Redesigning a nanobody against the methyltransferase RsmD

A single aspartate gives this site much of its character. It is the only acidic residue in a patch otherwise made of small polar side chains, a few greasy ones, a lysine and a histidine, and it sits at the start of a strand, just past an exposed loop. The target is RsmD, a bacterial enzyme that methylates a guanine in 16S ribosomal RNA, here in a sequence from marine metagenome data. The binder is a nanobody, a single-domain antibody that reads its target mainly through three loops, CDR1, CDR2 and CDR3. Every structure and effect described here was computed, not measured: each verdict rests on how a structure prediction model scored the interface.

Target sequence: MGAIGQDLIGAHVLDLFAGSGALGLEALSRGASSVVFVERSRRALATLRANVQLLDAESRVTVIANDATSFAKSLTSGAYDLALADPPYGRGLASYLIEIFRKSEFASQLWVEHPRTDLMPEFPGLRQRKYGHTVISIVEANP

Starting nanobody: EVQLVESGGGLVQAGGSLRLSCVASGILSSKSALAWYRQPPGNERDWVATIDSTISKYADSVKGRFTVSRDNAKNTLYLQMNSLEPEDTATYYCWDIRRGIWGQGTLVTVSS

Predicted starting complex, target first:
């Protein structure tokens, strides 16, 4: 999140695989105007909604109870300014989400957290930042 | 402030048709994507269709039966629903994807 900086002021953000909402709520703290959270787990949704209420963020938040990759497939180009994802490990979801993004470019940027061991597609627009066993893959939409 | 109001729901027999409307009371961005979702009784909201300025997309369950369209001059989103089945029974909502704004919903009931 540190690399995003002030670029979030006024941004419309999507948090795929939201979990407790840590990524999307951080985006709100950095100036995002709205966050759409996507999460399918009933337990995670309960935690997410409680965290949103605790932070008094309800007016800037939408919570979607749905599968994150199915939701991403429903989107069209340019829907959001920034999409964030921290998918569960070991299921190839990070690389799959990147392939969905390459086809539809549903945000200006996609940031995906995944383990170093994930096999990622190779292409010039993929940037990576490594943090021990974790990688953040960053993909930008073409202008 | 954008507000979305759905209308056109009602009771229809299986095999029938309905056309839903969603009227915006504010200024919609011509580039913003709009969507239809539906919430069957006792379930979560399911995606139905999305439209932006260039393309439309549909959930597999409605392809070939439903058509989404948009009249920007009237700030109105439409959903034409043909060959309705009892499984299409739900409250239908329009949704501004970027802003996360929902309408109030319109109920569609398909009787067997």
């Amino acid at each position: 999140m540190g690399a995003i900086g002030q670029d979030l002021i006024g941004a419309h953000v999507l948090d795929l695989f939201a979990g407790s909402g840590a990524l999307g709520l951080e985006a709100l703290s950095r100036g995002a105007s709205s966050v759409v959270f996507v999460e399918r787990s009933r337990r995670a949704l309960a935690t997410l909604r409680a965290n949103v209420q605790l932070l008094d963020a309800e007016s800037r938040v939408t919570v979607i109870a749905n599968d994150a990759t199915s939701f991403a497939k429903s989107l069209t180009s340019g829907a959001y300014d920034l999409a964030l994802a921290d998918p569960p490990y070991g299921r190839g979801l990070a690389s799959y989400l990147i392939e969905i993004f390459r086809k539809s470019e549903f945000a200006s940027q996609l940031w995906v957290e995944h383990p170093r061991t994930d096999l990622m597609p190779e292409f010039p627009g993929l940037r990576q930042r490594k943090y021990g066993h974790t990688v953040i893959s960053i993909v930008e939409a073409n202008p | 402030e954008v507000q979305l109001v759905e209308s056109g729901g009602g009771l229809v027999q299986a095999g029938g048709s309905l056309r839903l409307s969603c009227v915006a009371s504010g200024i919609l961005s011509s580039k913003s994507a709009l969507a239809w979702y539906r919430q069957p009784p006792g379930n979560e909201r399911d995606w139905v269709a999305t439209i932006d300025s260039t393309i439309s997309k549909y959930a597999d369950s409605v392809k070939g039966r439903f058509t989404v369209s948009r009249d920007n001059a009237k700030n109105t989103l439409y959903l034409q629903m043909n060959s309705l089945e009892p499984e299409d029974t739900a409250t239908y909502y329009c949704w501004d994807i970027r802003r996360g704004i929902w309408g109030q919903g319109t109920l569609v009931t398909v009787s067997s």

Residues are numbered sequentially along each chain, not by an antibody scheme. In the starting model, the binder's R98, in CDR3, formed a salt bridge with the target's D81, hydrogen-bonded to the backbone of G78 and A79, and lay against H12. Nearby, the binder's I97 touched L75 and Y80, W95 covered V36, I64 and F71, and the backbone of G100 hydrogen-bonded to T62. From CDR2, T50, D52, I55 and K57 met the target's stretch from K73 to T76. Each design below was compared with the running best, which at first was this starting nanobody.

The first design carried D52N in CDR2 and R98M in CDR3. Together they were predicted to destabilize the complex by a large margin, and the running best stayed as it was. D52 had hydrogen-bonded to the side chain of T76 and R98 had paired with D81, but the model gave no reliable placement for the new pair, so there were no new contacts to compare. A likely contributor is that methionine has no charge to offer D81.

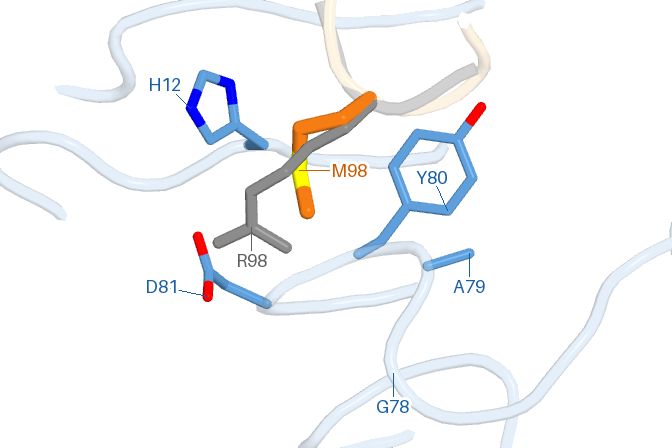
The change R98M beside the target's H12, G78, A79, Y80 and D81, with the old side chain in gray, the new one in orange and the target's residues in blue. In every panel, a dashed line is a polar contact in that particular model; the text goes by what most predictions agree on, which may be fewer bonds.

The next design combined two CDR1 changes, L28I and A33Q. It was superior by the score and became the running best, so both changes were carried forward. Position 28 had no steady contact with the target before or after. A33 had made only slight contact with T76, whereas Q33 hydrogen-bonded to the T76 side chain and to the backbone of T76 and S77, and also lay against T76 and A79. The gain probably reflects glutamine's longer, polar side chain, though L28I was not tested apart from it.

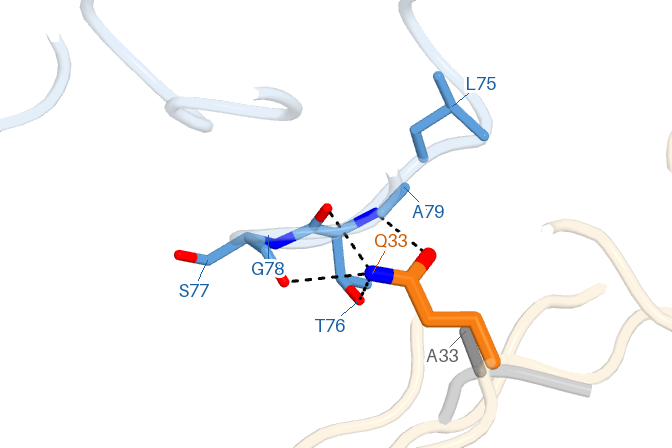
The change A33Q beside the target's L75, T76, S77, G78 and A79.

T50S and K57V, both in CDR2, came next. Their combined predicted effect was strongly negative, and neither was kept. The side chain of T50 had hydrogen-bonded to the backbone of S74, and that of K57 to the backbone of K73 and L75, while also resting on T76. No dependable pose emerged for the new design. Valine's side chain cannot form hydrogen bonds, which may account for part of the loss.

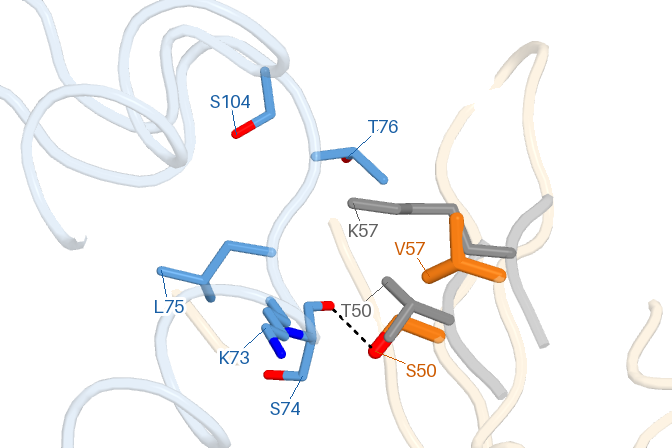
The changes K57V and T50S beside the target's K73, S74, L75, T76 and S104.

Another design paired Q33S in CDR1 with K57W in CDR2. It was computed to be highly unfavorable, and the running best was unchanged. Q33 had held T76 and S77 through hydrogen bonds, and K57 had held the backbone on either side of S74. Again the model could not settle on a pose. Serine is much shorter than glutamine and may not have reached the loop, but the contribution of tryptophan at 57 cannot be separated from that.

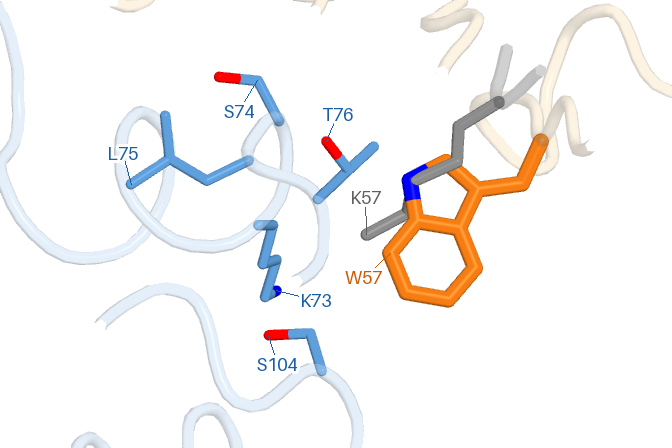
The change K57W beside the target's K73, S74, L75, T76 and S104.

Two neighbors in CDR3 then changed together, R98Y and R99H. The design was inferior by the score, plainly though not drastically, and was set aside. Y98 still lay against H12, but the salt bridge with D81 and the hydrogen bond to the backbone of A79 were gone. R99 had only grazed T62, and H99 found no steady partner; the backbone bond from I97 to Y80 was lost as well. Tyrosine is neutral, so it could not replace arginine's attraction to D81.

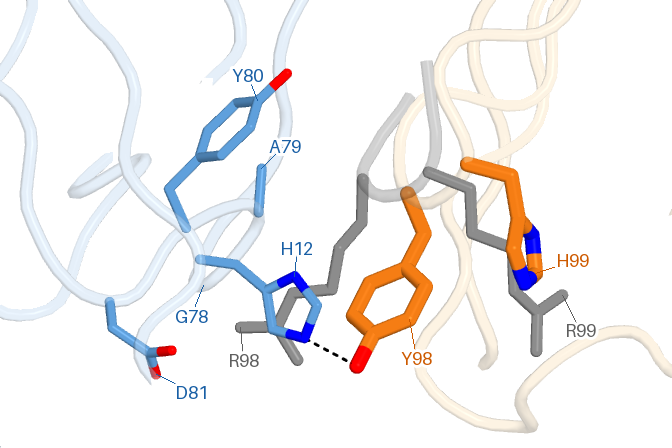
The changes R98Y and R99H beside the target's H12, G78, A79, Y80 and D81.

W95R and R98P, also in CDR3, followed. They were predicted to bind far worse, and the running best stood. W95 had covered the greasy side chains of I64 and F71, while R98 had engaged H12, A79 and D81. The new version had no trustworthy pose. One plausible reason is that a charged arginine is poorly suited to the greasy surface that W95 had covered, although the proline next to it may have done as much harm.

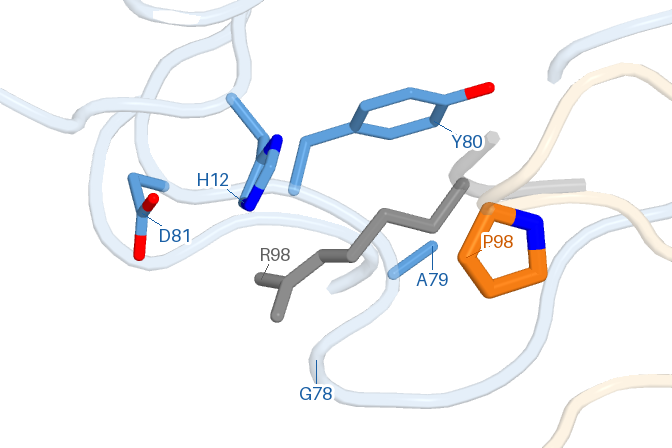
The change R98P beside the target's H12, G78, A79, Y80 and D81.

The design after that joined K57Q in CDR2 to G100L in CDR3. The predicted effect was again strongly negative, and both changes were dropped. Here the pose could be read. Q57 still hydrogen-bonded to the target's backbone, now at S74 and L75, and still touched T76. L100 lay against S34, R60 and V61, but the backbone bond from position 100 to T62 had disappeared. W95 gained V36, and I97 exchanged L75 for A79. Leucine's bulk, where glycine had no side chain, may have pushed this part of the loop out of place.

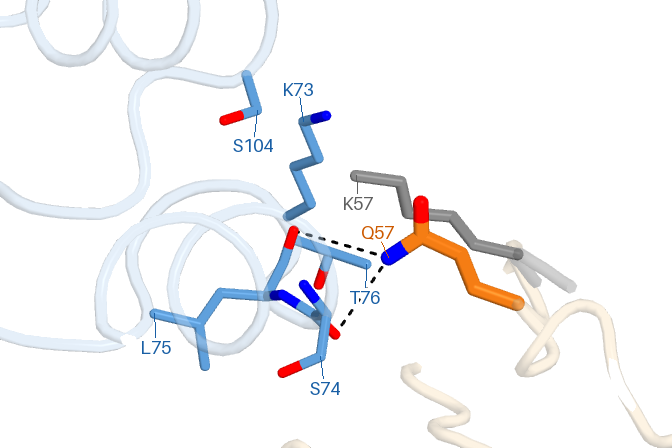
The change K57Q beside the target's K73, S74, L75, T76 and S104.

R98F and G100A were tried next, both in CDR3. This design was computed to be much less favorable than the running best, which remained in place. The starting residues had supplied the salt bridge with D81 and the backbone bond to T62; the replacements gave no confident structure to inspect. Phenylalanine is uncharged and cannot pair with D81, but the small step from glycine to alanine could also have mattered.

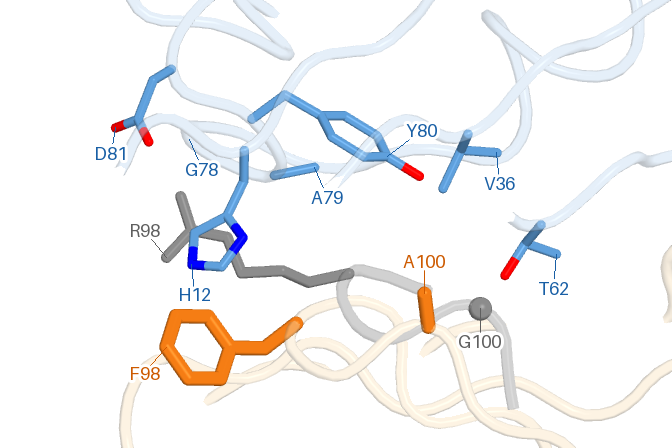
The changes R98F and G100A beside the target's H12, V36, T62, G78, A79, Y80 and D81.

A triple change came next: K57F in CDR2 with W95Y and R99H in CDR3. It was predicted to stabilize the complex, and all three changes entered the running best. F57 lay against S74, L75 and T76 but gave up lysine's hydrogen bonds to the backbone. Y95 kept I64 and released F71, and H99 now rested on H12. Q33 and D52 both lost their hydrogen bonds to the T76 side chain. With contacts both gained and lost, the map does not show why the balance was positive, or which change was responsible.

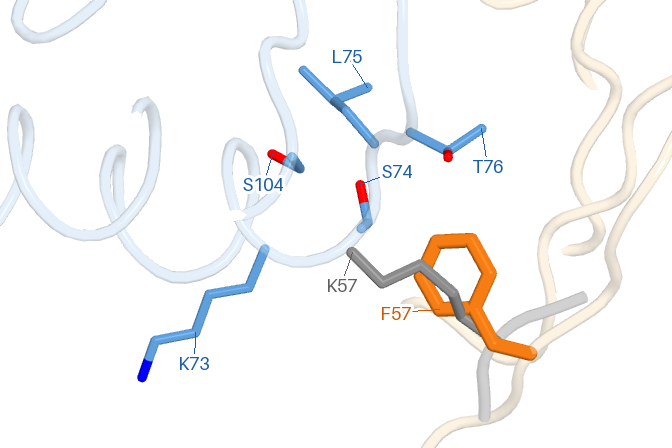
The change K57F beside the target's K73, S74, L75, T76 and S104.

I97R and R98P then altered adjacent CDR3 positions. They were predicted to destabilize the complex severely, and neither was retained. I97 had touched L75 and Y80, with its backbone bonded to Y80, while R98 had bridged to D81. No convincing pose was found for the replacements. Proline lacks the charge that D81 had been paired with, and the effect of arginine at 97 cannot be judged separately.

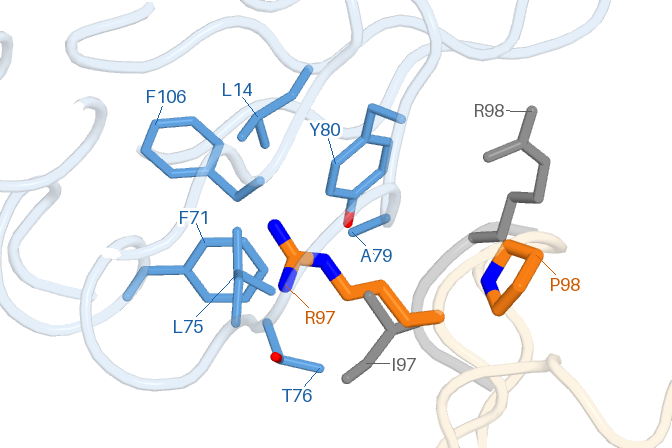
The changes I97R and R98P, laid onto the earlier design's pose, beside the target's L14, F71, L75, T76, A79, Y80 and F106.

The following design held R98Y and G100T. It was far inferior by the score, so the running best was kept. This time the nanobody was modelled in a different place on the target: Y98 lay against L119 and P121, and T100 against S95 and E99. The salt bridge with D81 and the backbone bond to T62 belonged to the abandoned pose. Without arginine's charge, the original site may simply have held less attraction.

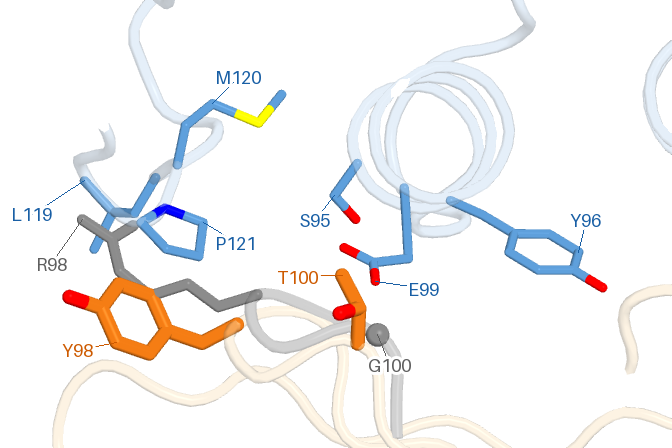
The changes R98Y and G100T, with the old binder laid onto the new pose, beside the target's S95, Y96, E99, L119, M120 and P121.

F57W in CDR2 and Y95W in CDR3 made up the next design, the second restoring the starting residue. Together they were computed to be strongly unfavorable and were not kept. F57 had covered S74, L75 and T76, and Y95 had covered I64. The model offered no firm pose for the pair. Both changes kept an aromatic ring and added size, so crowding is possible, but tryptophan had been accepted at 95 in earlier versions and the contacts leave the result unexplained.

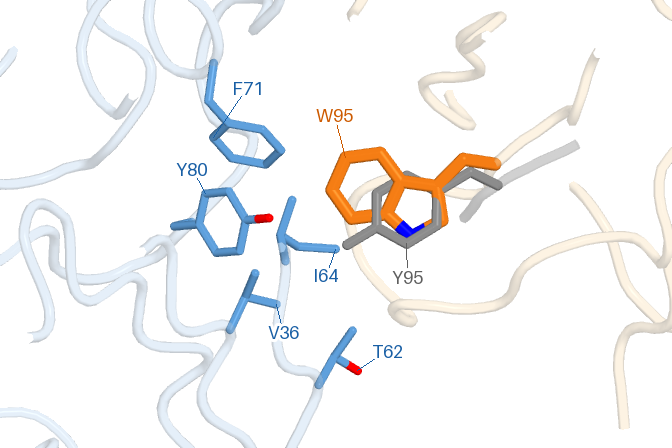
The change Y95W beside the target's V36, T62, I64, F71 and Y80.

F57K, which restored the starting lysine in CDR2, was then joined by I97V in CDR3. The pair was predicted to bind better and became part of the running best. K57 recovered its hydrogen bonds to the backbone of K73 and L75 and still touched L75 and T76. V97 kept its backbone bond and its contact with Y80, but no longer touched L75. Q33 and D52 regained their bonds to the T76 side chain, while Q33 let go of S77 and A79. Lysine can form hydrogen bonds that phenylalanine cannot, a probable part of the gain, although I97V was never isolated.

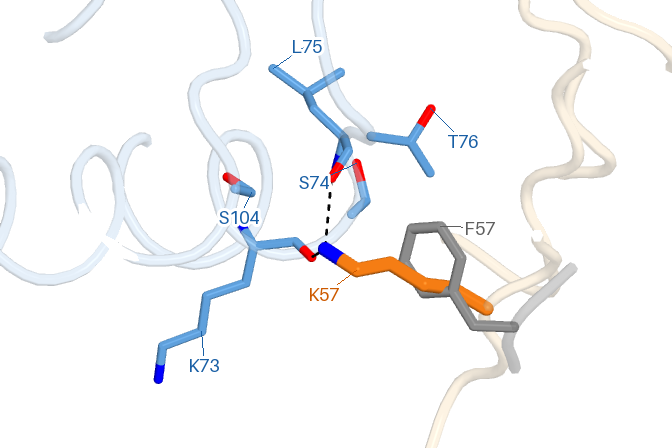
The change F57K beside the target's K73, S74, L75, T76 and S104.

Three changes followed at once: Q33Y in CDR1, with V97Y and R98E in CDR3. Their joint predicted effect was heavily negative, and the running best did not move. Q33 had been bonded to T76, V97 had rested on Y80, and R98 had paired with D81. The new design had no pose worth reading. Glutamate is negatively charged and would be expected to repel D81, though the two tyrosines may have added to the damage.

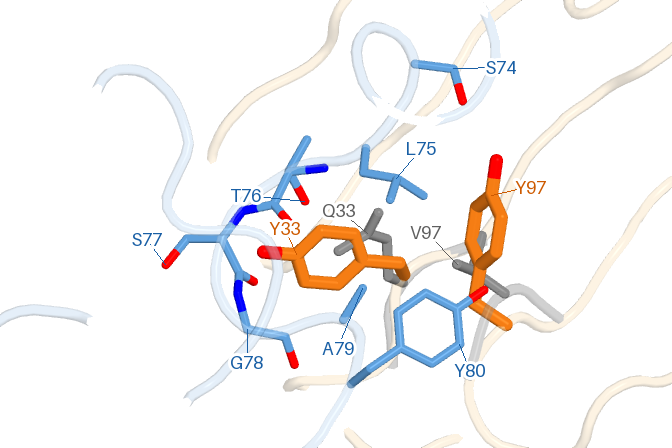
The changes V97Y and Q33Y, laid onto the earlier design's pose, beside the target's S74, L75, T76, S77, G78, A79 and Y80.

Another triple design contained Q33E in CDR1, I55L in CDR2 and R98K in CDR3. It was predicted to bind much worse, and all three changes were discarded. I55 had been resting on T76, close to where Q33 bonded. The prediction gave no settled pose. Lysine keeps the positive charge at 98 but has fewer groups for hydrogen bonding than arginine, so it may not have covered both D81 and the neighboring backbone.

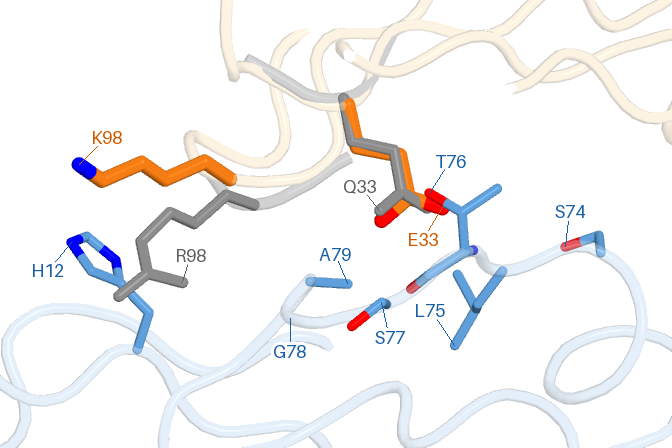
The changes R98K and Q33E, laid onto the earlier design's pose, beside the target's H12, S74, L75, T76, S77, G78 and A79.

T50S and D52E in CDR2 were next combined with V97I in CDR3, the last of these a return to the starting residue. The design was computed to be far less favorable, and the running best was left alone. All three changes were chemically mild, yet no reliable pose resulted. Glutamate is longer than aspartate and may have fitted poorly against T76, but that is only a guess. Isoleucine had served at 97 earlier, so it is unlikely to be disruptive in every setting.

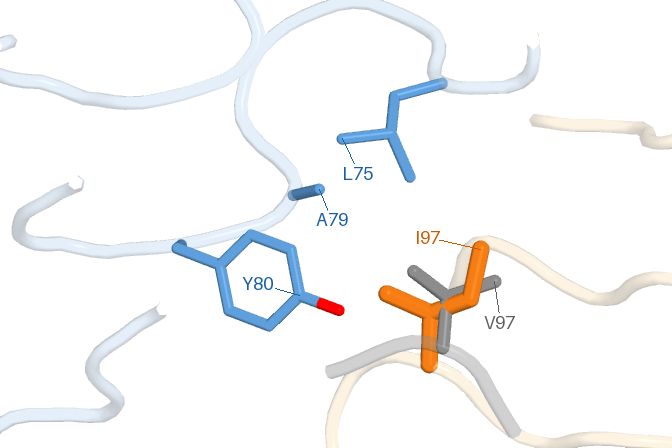
The change V97I, laid onto the earlier design's pose, beside the target's L75, A79 and Y80.

D52N and K57V, both in CDR2, formed the next design. It was predicted to destabilize the complex strongly and was rejected, although its pose was readable. N52 kept the hydrogen bond to the T76 side chain but no longer lay against that residue. V57 touched only T76, without lysine's bonds to the backbone of K73 and L75. Q33 regained S77 and A79, which did not compensate. Valine's inability to hydrogen-bond is the simplest explanation, with some doubt left by the change at 52.

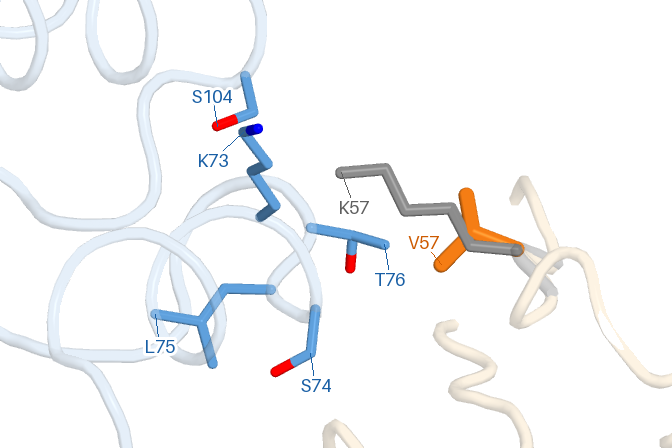
The change K57V beside the target's K73, S74, L75, T76 and S104.

K57M in CDR2, with Y95L and G100Q in CDR3, was the last combination. It was much inferior by the score, and the running best stayed in place. M57 lay against S74, L75 and T76 but made no hydrogen bonds. L95 had no steady contact where Y95 had covered I64, and W102 lost I64 too. Q100 touched V36 and T62, but the backbone bond to T62 was gone. Methionine's lack of hydrogen-bonding ability probably contributed, alongside the losses in CDR3.

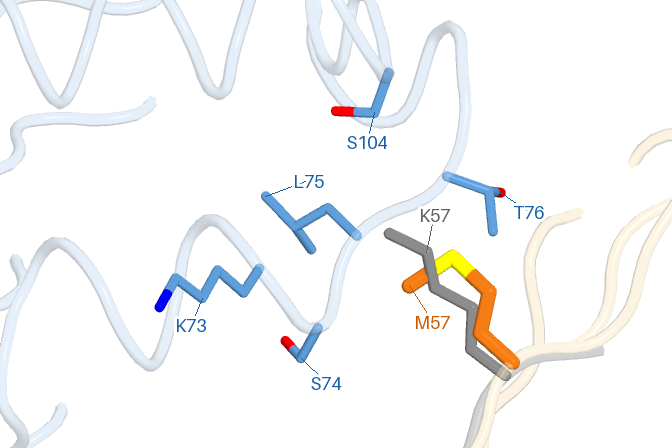
The change K57M beside the target's K73, S74, L75, T76 and S104.

The overall best was therefore the design that brought in F57K and I97V. Relative to the start it carried L28I, A33Q, W95Y, I97V and R99H, with the original K57 back in place, and it was predicted to bind far better than the starting nanobody.

Best design: EVQLVESGGGLVQAGGSLRLSCVASGIISSKSQLAWYRQPPGNERDWVATIDSTISKYADSVKGRFTVSRDNAKNTLYLQMNSLEPEDTATYYCYDVRHGIWGQGTLVTVSS

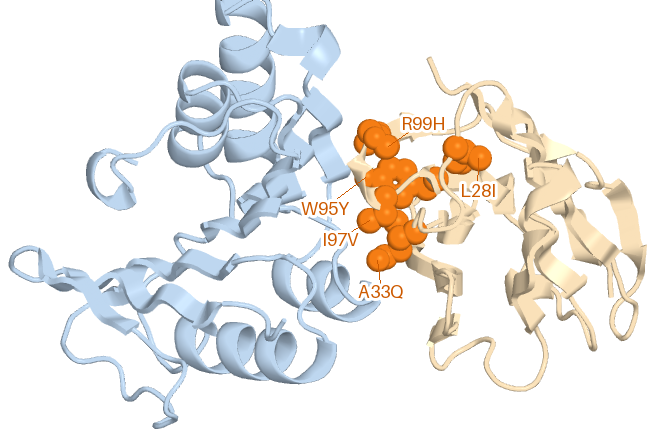
The whole complex of the best design, with the target in pale blue, the nanobody in pale orange and the side chains that differ from the start as orange spheres.

What this target wants, as far as the predictions show, begins with an arginine at binder position 98, facing D81 and the backbone of G78 and A79. Neutral, negative and even lysine replacements all fared worse there, though always alongside other changes. Position 100 favored glycine, whose backbone met T62; every larger residue tried there came with a large predicted loss, again in company.

Around T76, the predictions favored a long, polar, uncharged side chain at 33, where glutamine did well and serine, tyrosine and glutamate appeared only in failed combinations. They favored lysine at 57, which could reach the backbone of K73 and L75; phenylalanine was tolerated for a time, but valine, tryptophan, glutamine and methionine all came with large losses. T50 and D52 are best left alone, since even close relatives appeared only in designs that did much worse.

Over I64, an aromatic residue at 95 suited the site, with tyrosine in the best design, while arginine and leucine accompanied losses. At 97, a modest greasy side chain beside Y80 is the safer choice; arginine and tyrosine featured only in poor designs. Histidine at 99 seemed to depend on its surroundings, doing well only while R98 was intact. The main things to avoid are losing the positive charge opposite D81, adding bulk at 100, and giving up the hydrogen bonds that hold the K73 to T76 stretch.